User: Which surface does this nanobody cover on its target, a ribosomal-protein-alanine N-acetyltransferase from unclassified Candidatus Bathyarchaeota?

Target: MEAYSNWGEASWEGVEMGIEIRPFKPEDLDEVYAIERRSFLWPWSKGVFIHFYRVTPHLFLVAIADGRIVGYVMGEMEEDGGVKVGHVINIAVHEAYRRRGIGSRLMGEMERIFRELGAEKVRLEVREGNEEAMAFYRHLGYRETGMLKRYYWGLTAVKMEKSLSDER

Starting binder: DVQLVESGGGLVQAGGSLGLSCAASGTIFRIVGMGWYRQAPGKQREMVATSSSGGNTYYADSAKGRFTISRDNAKNTVYLQMNSLKPEDTAVYYCNYVSRIATDIKEEYWGQGTQVTVSS

Model: CDR1 and CDR2 lie mainly against target W44 and the helix bearing H51, F52 and V55, while CDR3 reaches toward E36, F40, I89, N90, E125 and R127. Numbering is sequential along each chain rather than by an antibody scheme. All structures and outcomes here are computed, not measured.

User: In CDR3, binder I101 only grazes target E125, L148 and A157. Is I101->Q stronger, weaker or no different?

Model: No change is predicted. Glutamine hydrogen-bonds to the backbone of target L148, Y152 and L155, but binder Y58 loses its bond to R54, perhaps offsetting that. The parent sequence, meaning the best design so far, stays.

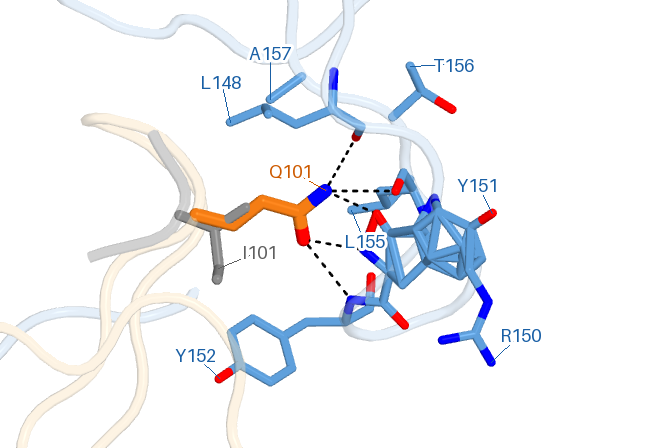
I101->Q near target L148, Y152 and L155, with the old side chain gray, the new one orange and target residues blue. These views use one predicted model apiece and draw its polar contacts as dashes; a bond that most other predictions lack is treated as absent in the text.

User: In CDR1, binder G33 hardly reaches target H51. What happens with G33->L?

Model: Binding probably improves. Leucine rests against H51, apparently filling space that glycine leaves empty. This becomes the parent sequence.

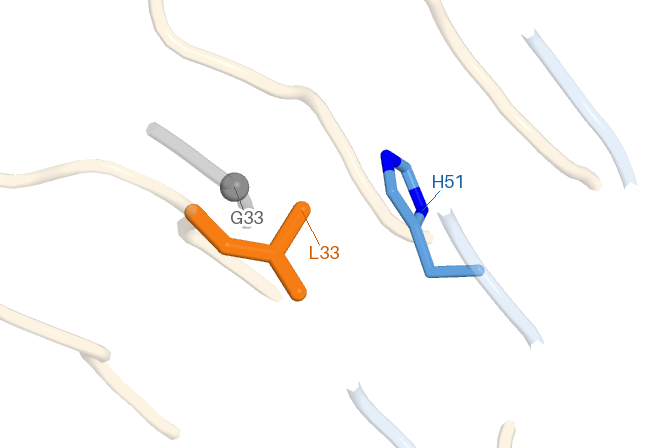
G33->L beside target H51.

User: Binder T27 has no lasting contact, V32 touches target W44 and F52, and D104 bonds to R127 and N130. Would T27->M + V32->W + D104->Y hold more firmly?

Model: No, far less firmly in the model. M27 stays uninvolved, W32 adds contacts with target V48, E76 and I89, and Y104 trades a salt bridge and hydrogen bonds for contact with F40. That trade may be costly, though no mutation is isolated. All are dropped.

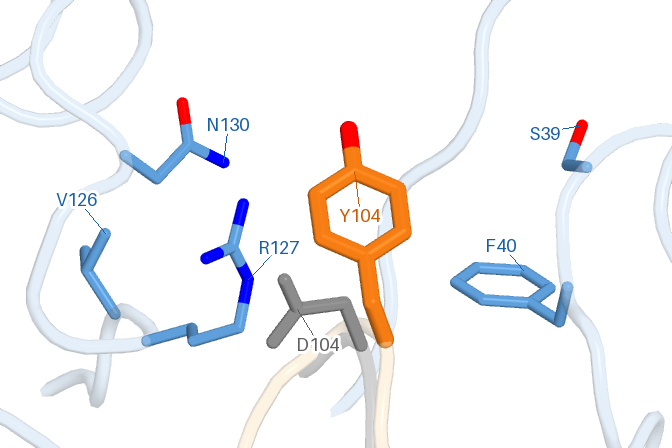
D104->Y near target F40, R127 and N130.

User: Binder K106 pairs with target E36, hydrogen-bonds to N90 and lies against F40 and W44. Would you expect K106->I to help?

Model: No, it should hinder engagement. Isoleucine keeps the aromatic contacts but loses both polar ones, suggesting this pocket needs more than a greasy chain. Lysine stays.

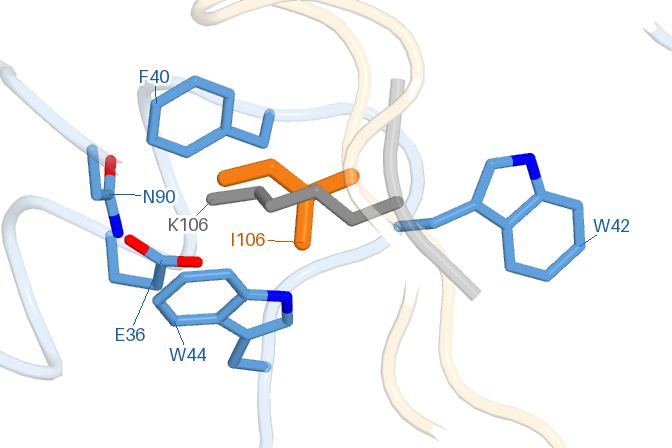
K106->I among target E36, F40, W44 and N90.

User: In the current parent sequence, binder I101 touches target R150. How does I101->Q sort now: stronger, weaker or unchanged?

Model: Stronger, by prediction, and it is kept. Glutamine merely brushes target Y151, but the binder repositions, bringing V32 onto target I89 and S53 into a hydrogen bond with E78. The benefit may come from that shift, and evidently depends on the surrounding sequence.

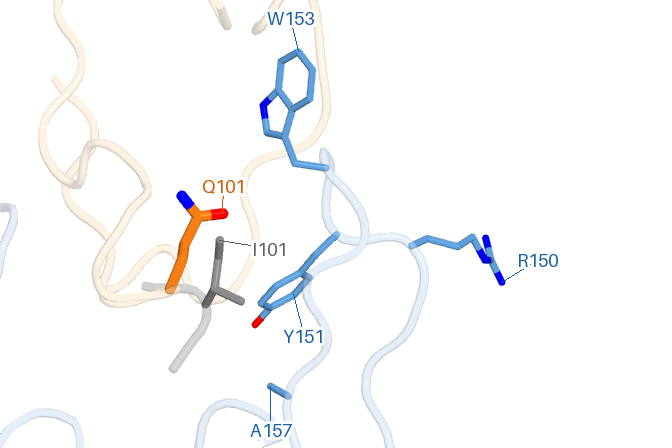
I101->Q near target R150 and Y151.

User: Binder L33 sits against target H51 and F52. What does L33->M do?

Model: Binding probably deteriorates, so leucine stays. Methionine also reaches target V48, but binder R100 loses contacts with W42 and N90. A branched, less flexible chain may fit better here.

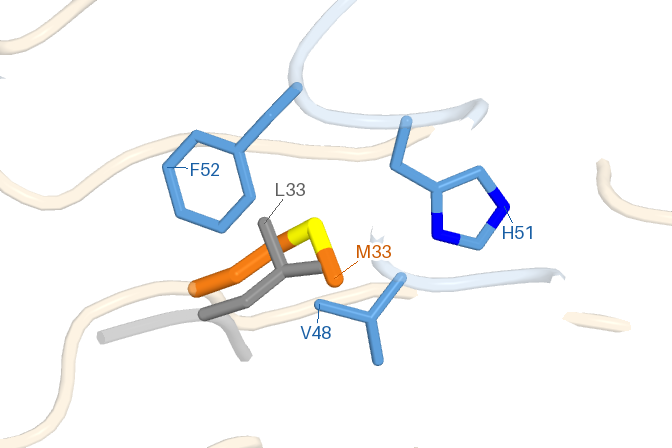
L33->M beside target V48, H51 and F52.

User: Binder F29 touches target R150, and A102 just skims R127. Would F29->Y + A102->Y tighten the grip?

Model: No, the predicted grip is much looser. Y29 meets target Y151 and Y102 spreads across V126, R127 and L155 to A157, while binder R100 loses its salt bridge to E36. The added bulk may displace CDR3, but the blame cannot be divided. Neither is kept.

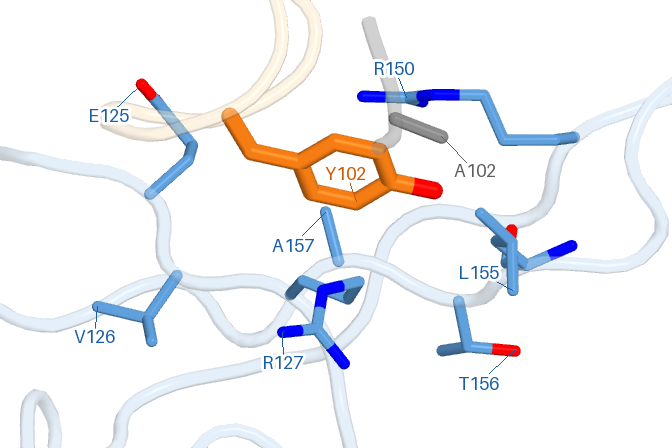
A102->Y near target V126, R127 and L155, with the old binder laid onto the new pose.

User: With binder F29 on target R150 and I105 on L155, should F29->T + I105->A help?

Model: No, it should hinder binding. T29 has no stable partner, A105 scarcely reaches the target, and the binder moves. Lost hydrophobic surface at either position could be responsible. Both are discarded.

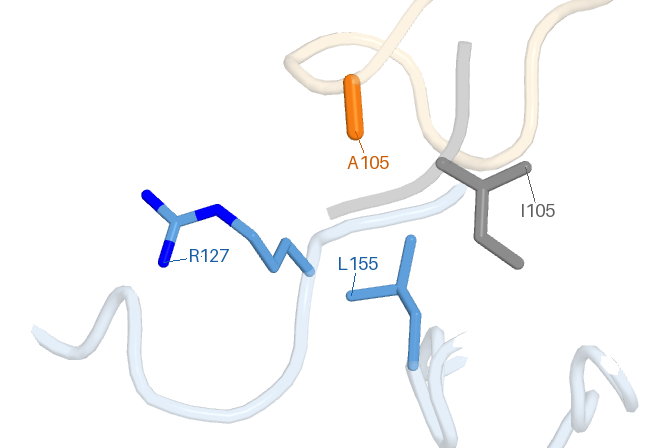
I105->A near target R127 and L155, with the old binder laid onto the new pose.

User: Does F29->L alone, replacing that ring on target R150, count as stronger, weaker or unchanged?

Model: Weaker, as modelled. Leucine only grazes target K149, and the binder shifts, losing contacts with E78, I89 and E125. Phenylalanine's shape seems to help seat CDR1, and it stays.

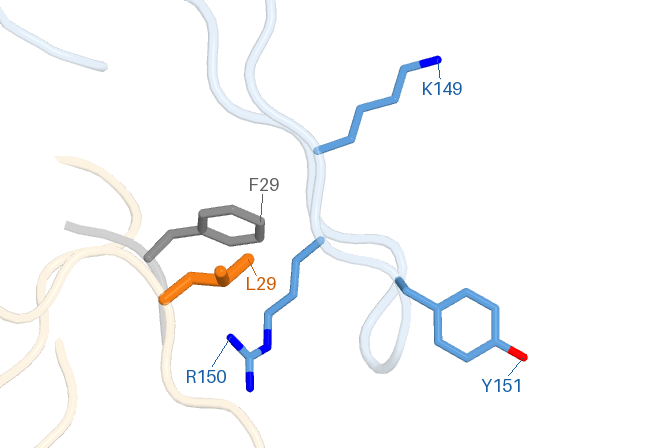
F29->L near target K149, R150 and Y151.

User: Binder V32 touches target W44, F52 and I89, R100 bonds to E36, W42 and N90, and E107 rests on W42. What happens with V32->I + R100->S + E107->G?

Model: Binding probably improves, and all three enter the parent sequence. I32 keeps the same hydrophobic partners, S100 touches target I89 and hydrogen-bonds to E125, and G107 makes little contact. Binder F29 gains L148 and A157. Smaller side chains may let CDR3 settle differently, though no single mutation can take the credit.

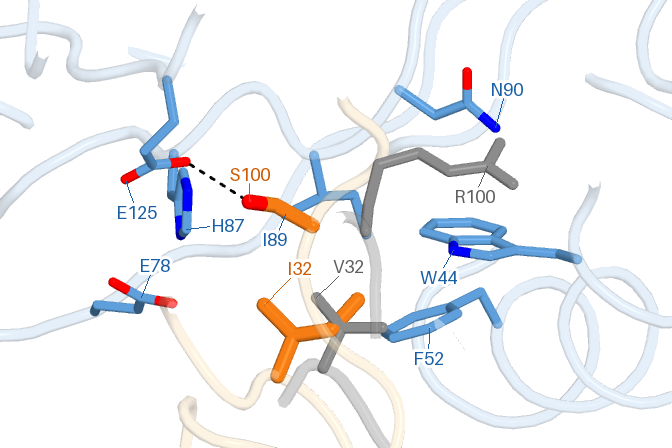
R100->S and V32->I near target W44, F52, I89 and E125.

User: Binder F29 now lies on target L148 and A157, while G107 brushes W42 and W44. Would F29->W + G107->E hold more firmly?

Model: No, less firmly by prediction. W29 meets target Y151, E107 meets Y152, and the binder moves, breaking the hydrogen bond from its T50 to H51. Either larger side chain might force that move. Neither is retained.

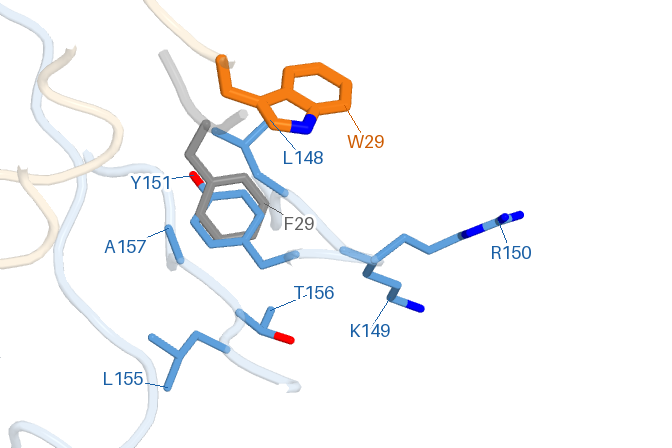
F29->W near target L148, Y151 and A157.

User: Binder R30 touches target H87 and pairs with E125, close to the positive R123. In CDR2, the G54 backbone bonds to E76. Would you expect R30->K + G54->P to help?

Model: Yes, it should help, and both are kept. K30 pairs with target E78 instead, still near R123. P54 has no steady partner, but binder S52 gains a hydrogen bond to H51. The new pairing or a stiffer CDR2 could explain the gain.

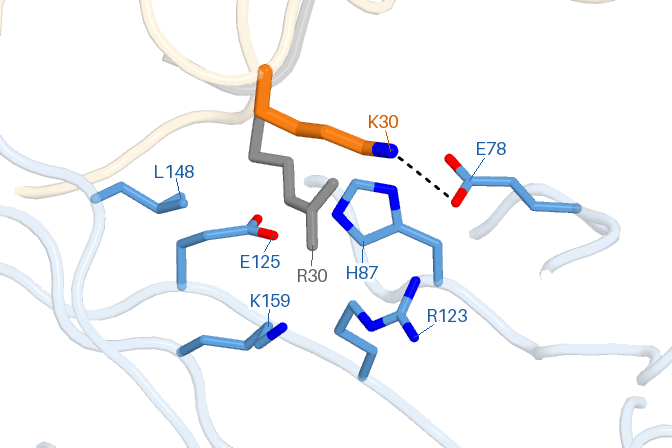
R30->K among target E78, H87, R123 and E125.

User: The backbone of binder S99 bonds to target W44. Is S99->W stronger, weaker or the same?

Model: Predicted weaker. The bond disappears, tryptophan scarcely meets W44, and the binder shifts, pulling F29 off its partners. The bulky ring probably disturbs the loop, so serine stays.

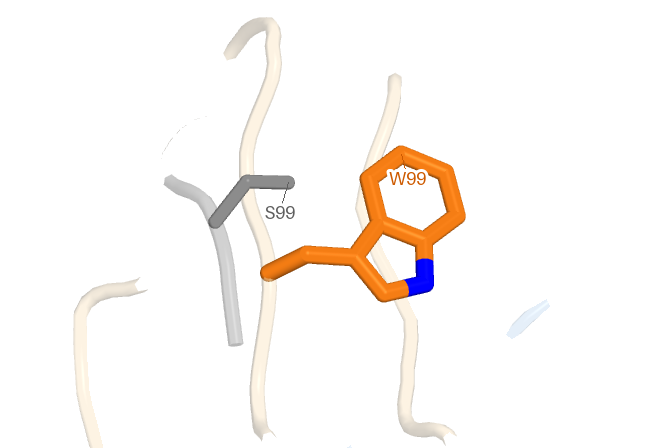
S99->W, with no target residue close enough to draw.

User: Binder E108 hydrogen-bonds to both side chain and backbone of target S45. What follows from E108->F?

Model: Binding probably deteriorates. Phenylalanine cannot replace those bonds and only skims target P43, which likely explains the loss. Glutamate stays.

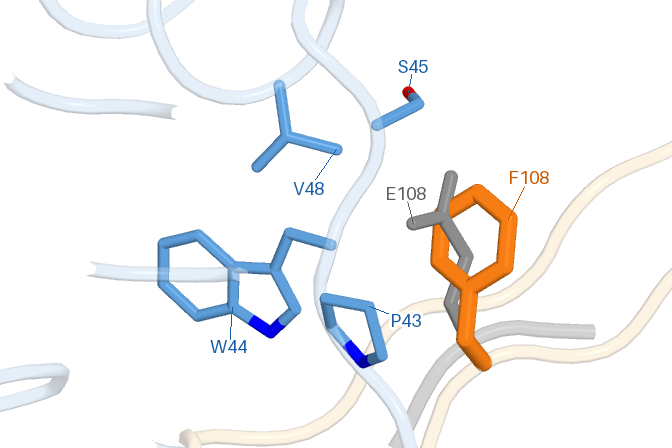
E108->F near target P43 and S45.

User: Binder A102 lightly contacts target F40, E125 and R127. Would A102->R give a firmer hold?

Model: No, a looser one is predicted. Arginine forms a salt bridge with target E125, but binder I105 comes off R127 and A157. As with tyrosine earlier, bulk here may unsettle neighboring contacts. Alanine remains.

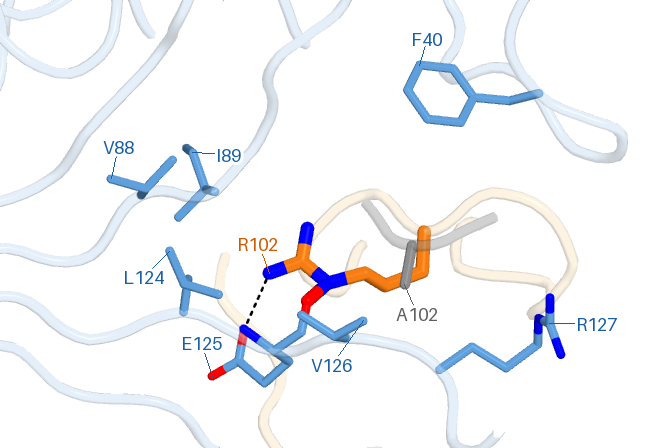
A102->R near target F40, E125 and R127.

User: Binder L33 touches target V48 and H51, I105 touches R127 and A157, and G107 grazes W42 and W44. Should L33->I + I105->T + G107->A help?

Model: No, predicted engagement seems unaffected. I33 adds target F52 and A107 settles on W42, while T105 gives up isoleucine's packing. Gains and losses may cancel, and the parent sequence stands.

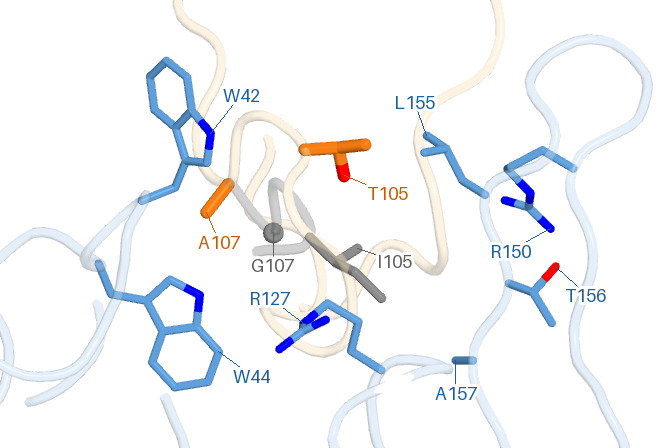
I105->T and G107->A near target W42, R127 and A157.

User: Binder K30 pairs with target E78 and touches H87, near R123. Is K30->Y stronger, weaker or unchanged?

Model: Unchanged, by prediction. Tyrosine lies on target E125 and L148, while binder F29 loses E125 and A157. New packing and relief from R123's like charge may balance the lost salt bridge. Lysine stays.

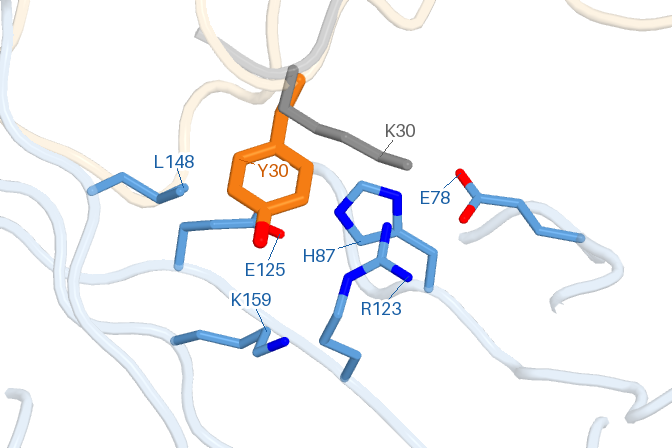
K30->Y near target E78, R123, E125 and L148.

User: In CDR2, binder T50 rests on target H51 and hydrogen-bonds to it. What happens with T50->V?

Model: Binding probably deteriorates sharply. Valine still touches H51 but cannot bond to it, and binder S52 loses its bond there too, although Y37 gains one. Since valine is nearly threonine's shape, the hydroxyl appears to be what matters. Threonine stays.

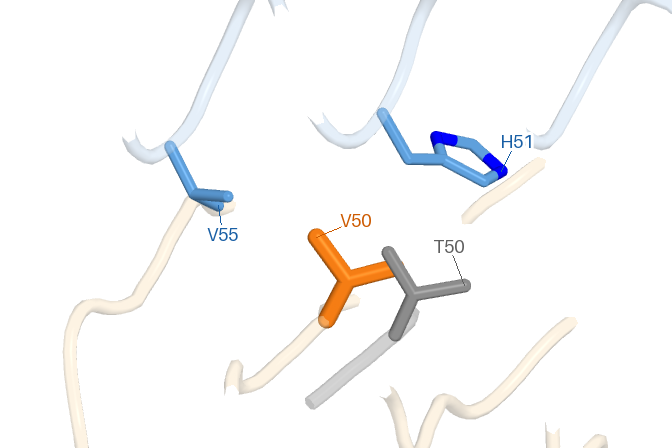
T50->V near target H51 and V55.

User: Which design is best overall?

Model: The parent sequence from step 12, carrying R30->K + V32->I + G33->L + G54->P + R100->S + I101->Q + E107->G. It is predicted to bind far better than the start, with a confidently modelled interface.

Final binder: DVQLVESGGGLVQAGGSLGLSCAASGTIFKIILMGWYRQAPGKQREMVATSSSPGNTYYADSAKGRFTISRDNAKNTVYLQMNSLKPEDTAVYYCNYVSSQATDIKGEYWGQGTQVTVSS

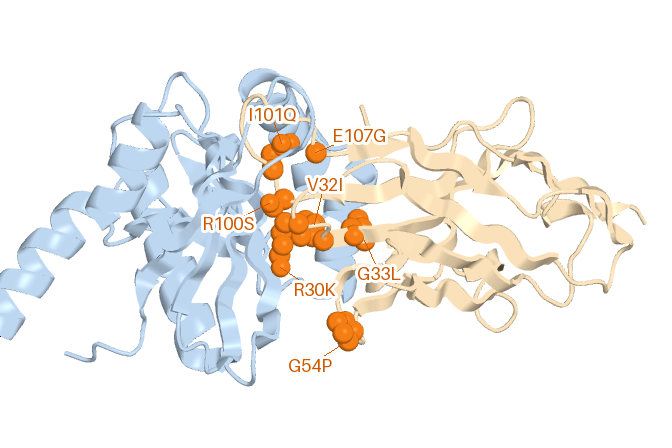
The whole final complex, with the target pale blue, the binder pale orange and side chains that differ from the start as orange spheres.

User: What does this target want from a binder?

Model: The predictions favor hydrogen bonds set among snug hydrophobic contacts. Target H51 suits a hydroxyl at binder 50 and leucine at 33. The W44, F52 and I89 patch accommodates a branched aliphatic residue at binder 32, and L148 and A157 suit phenylalanine at 29.

In CDR3, they favor polar groups: binder E108 for target S45, D104 for R127, and a hydrogen-bond donor for the E36 and N90 pocket. Binder K106 and later R100 serve that pocket along the way, and Q101 occupies it in the final model. Position 30 is more tolerant, accepting lysine or tyrosine.

The predictions argue against bulk at binder 99 and 102, methionine at 33, and hydrophobic replacements for side chains that bond to the target. A new contact is a poor bargain when it dislodges others.